# A minibinder interface on a TfoX C-terminal domain

The target is a TfoX C-terminal domain-containing protein from Aliikangiella.

Target sequence: MQCSKTPIIQCRNLGPVSAKQLANYGIKTLGELIETGAIEIFVSIAEKSNKQPSFNLLYAMLGAIENKHWTEYKKQKGELALIVESQLELRQLQKKNSCF

Starting minibinder: MLDDEELISLLKVLLEMIIRLAIFIILRRKSWRSESKSERKSVKQQEMPAMYSAADNVKNAAKNSSSEEALRLFRKLEKLFDLLKKRAEEAEDD

All structures here were predicted, and all differences in binding were computed from them rather than measured.

## Helix 4 and the loop after helix 1

The starting design served as the first template, the best design so far. On it, E5A/K44I/R72K was expected to reduce affinity. Binder position 44 lay outside the interface, A5 lost a faint contact with target N97, and K72 grazed target E89 as the arginine had. The binder nevertheless moved, drawing its I8 away from target L93 and N97. The small local differences did not explain that movement.

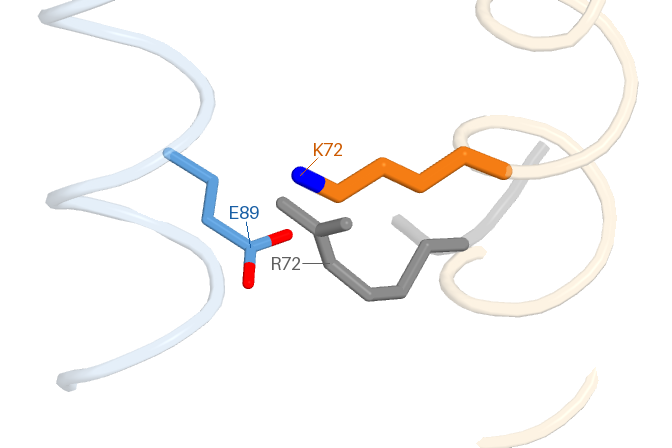
R72K beside target E89, with the old side chain in gray, the new one in orange and target residues in blue. Only one of the repeated predictions is pictured each time, with dashes for its possible hydrogen bonds; the discussion ignores those that don't recur across predictions.

D3N/R28K/L80I left predicted affinity about the same. Binder K28 preserved the arginine's salt bridge to target E66, I80 lay against target L82 and I83 as the leucine had, and position 3 stayed clear of the target. Keeping the charge at one site and the aliphatic bulk at the other apparently sufficed. The template was retained.

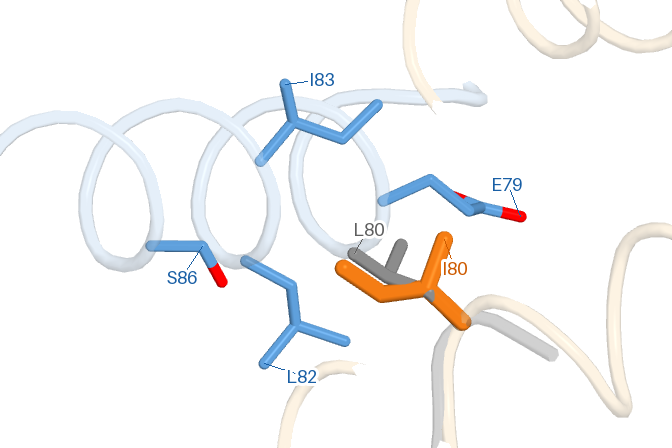
L80I with target E79, L82, I83 and S86.

## The N-terminal end of helix 1

The variant M1S/K41T/K59R was more likely to bind, by the model, and became the template. Binder S1 brushed target N97, which the methionine had not, while positions 41 and 59 in helix 3 made no lasting contact before or after. So little changed at the interface that the contacts could not account for the gain.

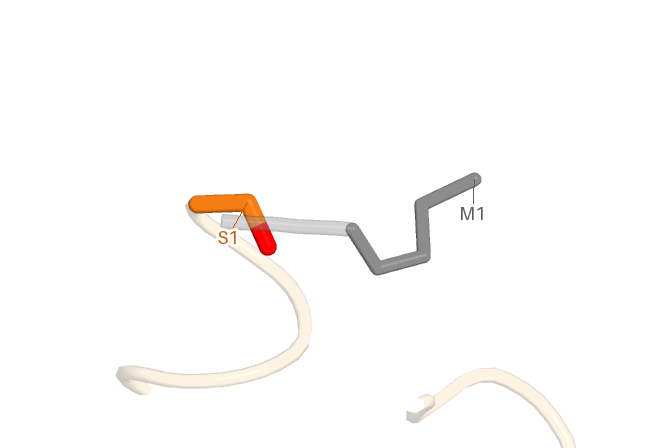
M1S, with the old binder laid onto the new pose and no target residue near enough to draw.

A large drop in affinity was predicted for I8Y/K12M/K79V. Binder Y8 kept target L93 but traded N97 for K96, to which it hydrogen-bonded. M12 spread from target L90 onto L93, Q94 and N97, while V79 stayed marginal. The binder shifted, and farther along helix 1 its L15, I19 and L27 lost target Q87, I83 and Q76, respectively. New contacts at one end of the helix may have come at the expense of the fit along its length.

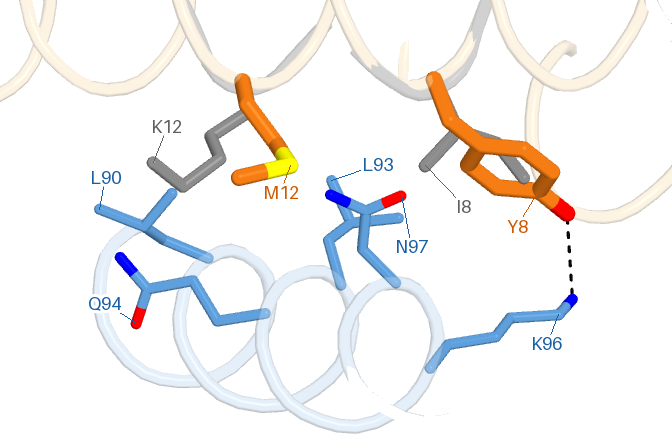
I8Y and K12M near target L90, L93, Q94, K96 and N97, with the old binder laid onto the new pose.

I8R/I26D/L83I was also expected to reduce affinity sharply. Binder R8 kept the isoleucine's partners and added a hydrogen bond to the backbone of target L93, and I83 still met target E79. At the far end of helix 1, I26 had rested on target Q76 and E79; D26 gave these up and sat near the like charge of target E66. Its neighbor L27 lost target Q76 and L80. Repulsion and lost nonpolar contact were plausible causes, though neither was isolated.

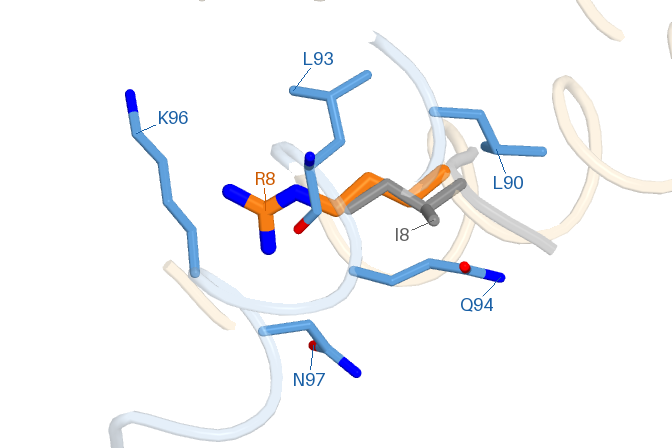
I8R among target L90, L93, Q94, K96 and N97.

By the model, E5F/I8R/L15F was less likely to bind. Binder F5 found no stable partner, and R8 again hydrogen-bonded to the backbone of target L93 but this time lost N97. F15 occupied the leucine's site on target S86, Q87 and L90, while nearby I19 lost target Q87. The larger ring brought no new partners and may have crowded the middle of the interface.

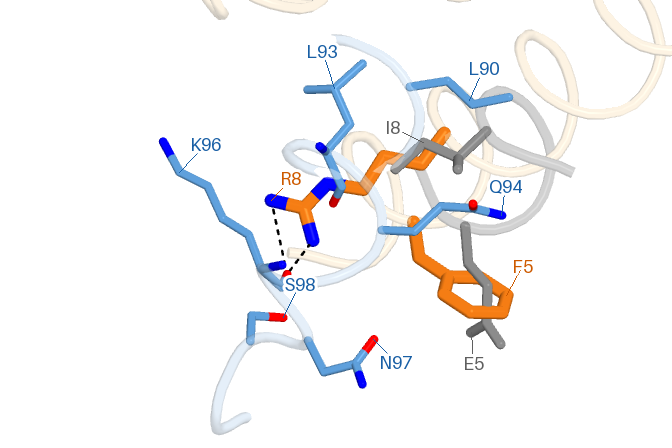
I8R and E5F near target L90, L93, Q94, K96, N97 and S98.

## Helix 1 and its adjoining loop

Lower affinity was expected from D4E/K12Y/I26L. Binder E4 remained peripheral, and Y12 touched target L90 as the lysine had. L26, however, only skimmed target Q76 and no longer met E79. Binder L27 also lost target Q76, and A70 and L73 lost target L93. Leucine has the size of isoleucine but branches farther from the backbone, so shape may have mattered at position 26.

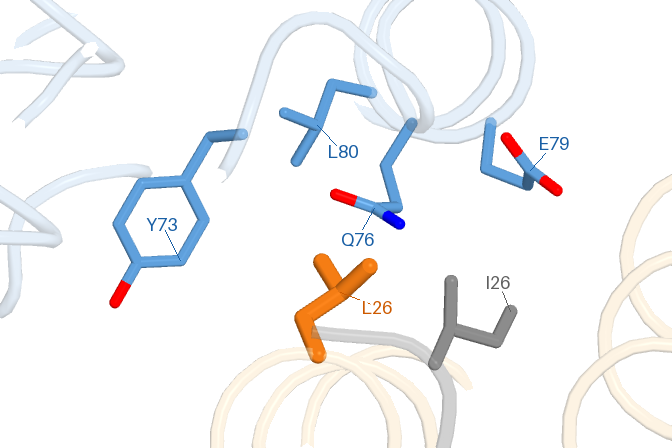
I26L with target Y73, Q76, E79 and L80.

E5Y/I8V/L27F was about as likely to bind as the template, by the model, and was not carried forward. Binder Y5 settled against target N97, while the smaller V8 held target L93 and exchanged N97 for Q94. L27 had sat among target L62, Y73, Q76 and L80; F27 kept the last two and reached I83. This largely hydrophobic patch seemed able to accept a ring.

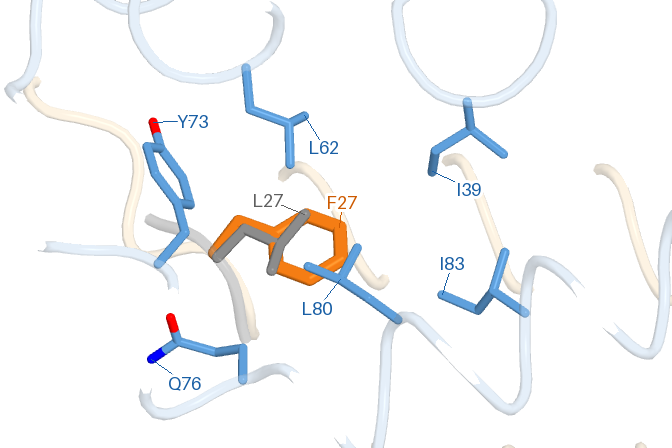
L27F among target I39, L62, Y73, Q76, L80 and I83.

The model expected I8Y/K12V/R28L to reduce affinity. Binder Y8 retained only target L93, and V12 moved from target L90 to L93. In the loop, L28 could not form the salt bridge to target E66 and met I65 instead. The binder was displaced, as in the earlier I8Y variant, and its L15 lost target S86 and Q87. Either the reshaped start of helix 1 or the missing charge could have contributed.

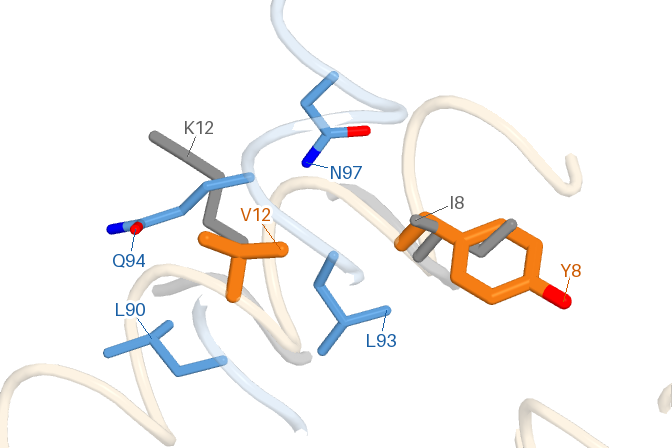
I8Y and K12V near target L90, L93, Q94 and N97, with the old binder laid onto the new pose.

## The face of helix 4

R28F/L80F/R87S made binding less likely, by the model. Binder F28 lay against target L62 and E66 without the arginine's charge pairing, and S87 gave up the salt bridge to target E79. F80 added target S86 to L82 and I83, but the binder repositioned and its L15 again lost target S86 and Q87. Extra aromatic surface apparently did not compensate for the arginines that had faced this acidic target surface.

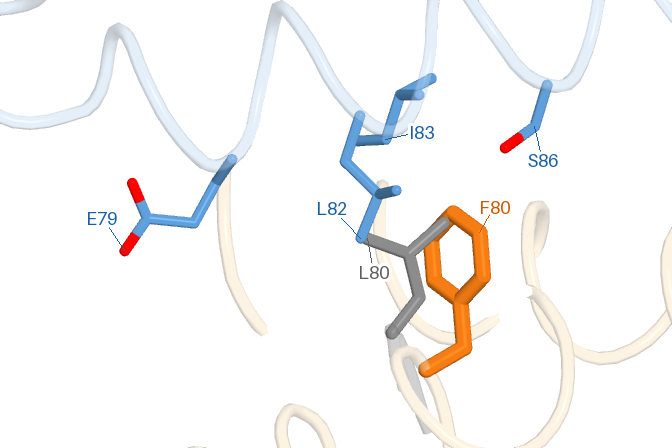
L80F with target E79, L82, I83 and S86.

With E69M/K76D/L77F, affinity was expected to fall steeply. No reliable complex was predicted, so only the old contacts offered clues. Binder E69 had paired with target K96, K76 had bridged target E85 and E89, and L77 had just reached target S86. Methionine removed one pairing, and aspartate would have faced the glutamates with their own charge, a likely source of repulsion.

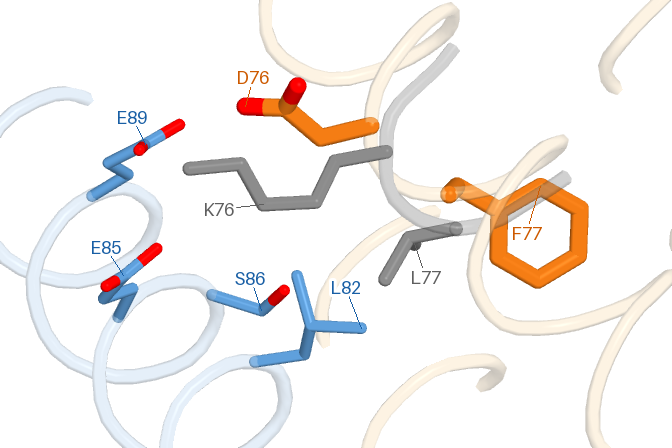
K76D and L77F near target L82, E85, S86 and E89, with the variant laid onto the template's pose.

L11M/I23A/L73S was far less likely to bind, by the model, and likewise gave no dependable arrangement of the chains. In the template, L11 had only grazed target L90 and L93, and I23 had no lasting target contact. Binder L73, in contrast, had spanned target S86, E89, L90 and L93. A small polar serine could hardly cover that surface, although the other changes might also have disturbed the binder's own packing.

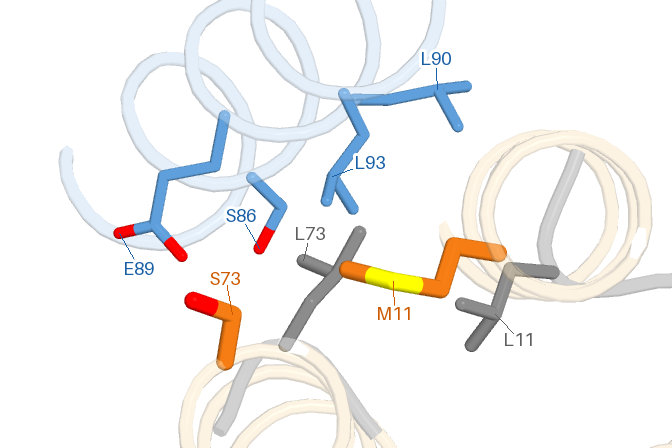
L73S and L11M near target S86, E89, L90 and L93, with the variant laid onto the template's pose.

## The two ends of helix 1

No appreciable change in affinity was expected from E5D/I8T/I26V, and the template stood. Binder D5 stayed at the margin. T8 touched target L93 and Q94 and hydrogen-bonded to N97, while V26 lost target E79 but held Q76 and gained a backbone hydrogen bond to it. Threonine and valine share isoleucine's branch at the beta carbon, which may explain why both were tolerated.

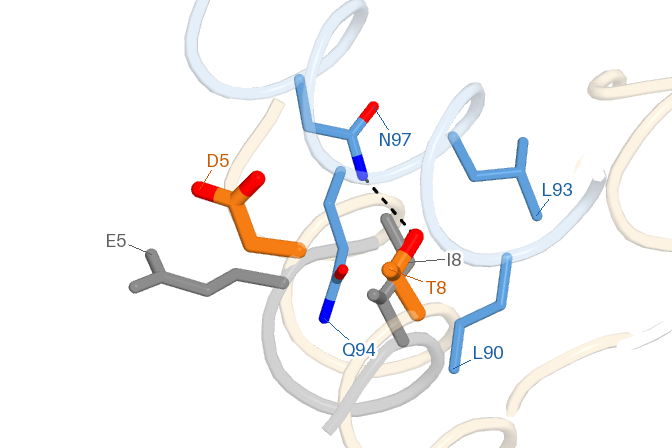
I8T and E5D near target L90, L93, Q94 and N97.

K12L/I26Y/L27M was expected to lower affinity. Binder L12 and Y26 kept their predecessors' partners, but M27 left target Y73, Q76 and L80 for I65 and E66, retaining only L62. Binder R28 then no longer lay against target E66. The flexible methionine seemed to have strayed from a site that leucine and phenylalanine had both occupied, though it may have been pushed by the adjacent tyrosine.

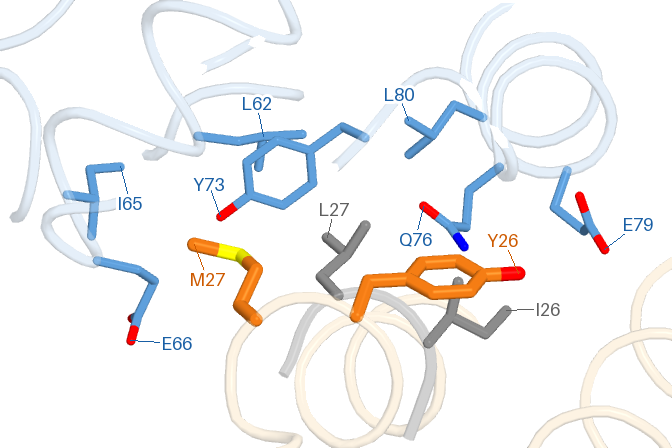
L27M and I26Y with target L62, I65, E66, Y73, Q76, E79 and L80, the old binder laid onto the new pose.

## The center of the interface and its rim

For L15S/L73S/L80M, the model predicted reduced affinity. Binder S15 hydrogen-bonded to target S86 and Q87 and still touched L90. S73 hydrogen-bonded to target E89 but lost S86, L90 and L93, and M80 traded target I83 for E85 and S86. The binder slid, taking its L27 off target Q76 and L80. Hydrogen bonds must compete with water, and these probably repaid little of the hydrophobic burial that the leucines had supplied.

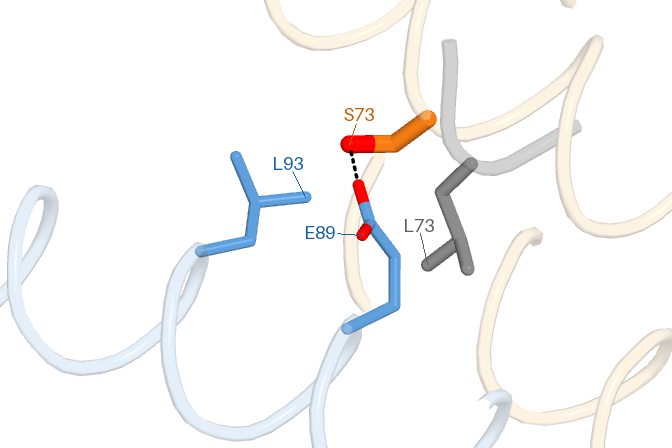
L73S near target E89 and L93, with the old binder laid onto the new pose.

I23T/K30D/L83I was expected to enhance affinity and was carried forward. Binder T23 made no lasting target contact, and I83 met target E79 just as the leucine had. The new interaction came from helix 2: where K30 had lacked a partner, D30 formed a salt bridge with target K68, despite the like charge of target E72 nearby. That pairing was the likeliest source of the gain, but it was not tested alone. L83I had also appeared in the much poorer I26D variant, suggesting that it had not driven that loss.

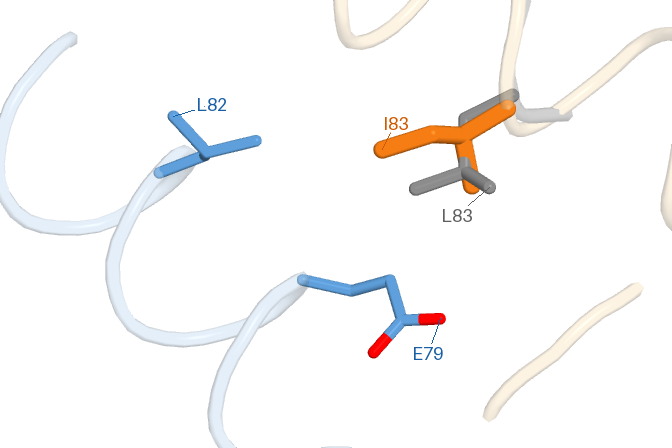
L83I beside target E79 and L82.

## The interface as a whole

This last variant was the best design by prediction, and its interface was modelled with confidence. It differed from the start by M1S/I23T/K30D/K41T/K59R/L83I.

Final sequence: SLDDEELISLLKVLLEMIIRLATFIILRRDSWRSESKSERTSVKQQEMPAMYSAADNVRNAAKNSSSEEALRLFRKLEKLFDILKKRAEEAEDD

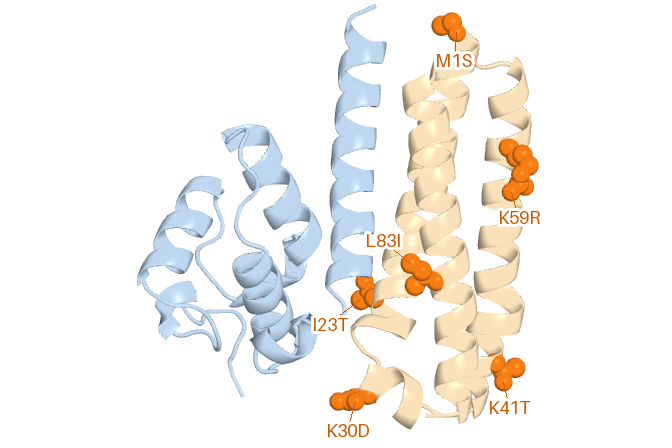
The final complex, with the target in pale blue, the binder in pale orange and side chains differing from the start as orange spheres.

Because changes always came in groups, each preference was an inference. The predictions favored an aliphatic core on binder helices 1 and 4, laid along the target helix bearing I83, L90 and L93. That meant leucine at binder positions 15 and 73, isoleucine at 19, and leucine or isoleucine at 80. Compact beta-branched residues suited positions 8 and 26, and leucine or phenylalanine suited 27, against target Q76 and L80.

Around this core, the predictions favored complementary charges: binder arginine or lysine at 28 for target E66, K76 for target E85 and E89, R87 for target E79, E69 for target K96, and D30 for target K68. Every variant replacing binder K12 also fared worse, so lysine remained the safer choice there.

The predictions argued against tyrosine or arginine at binder position 8, aspartate at 26 or 76, serine in place of core leucines, and hydrophobic substitutes for residues in salt bridges. Both predicted gains left the core intact and came from changes at or beyond its edges.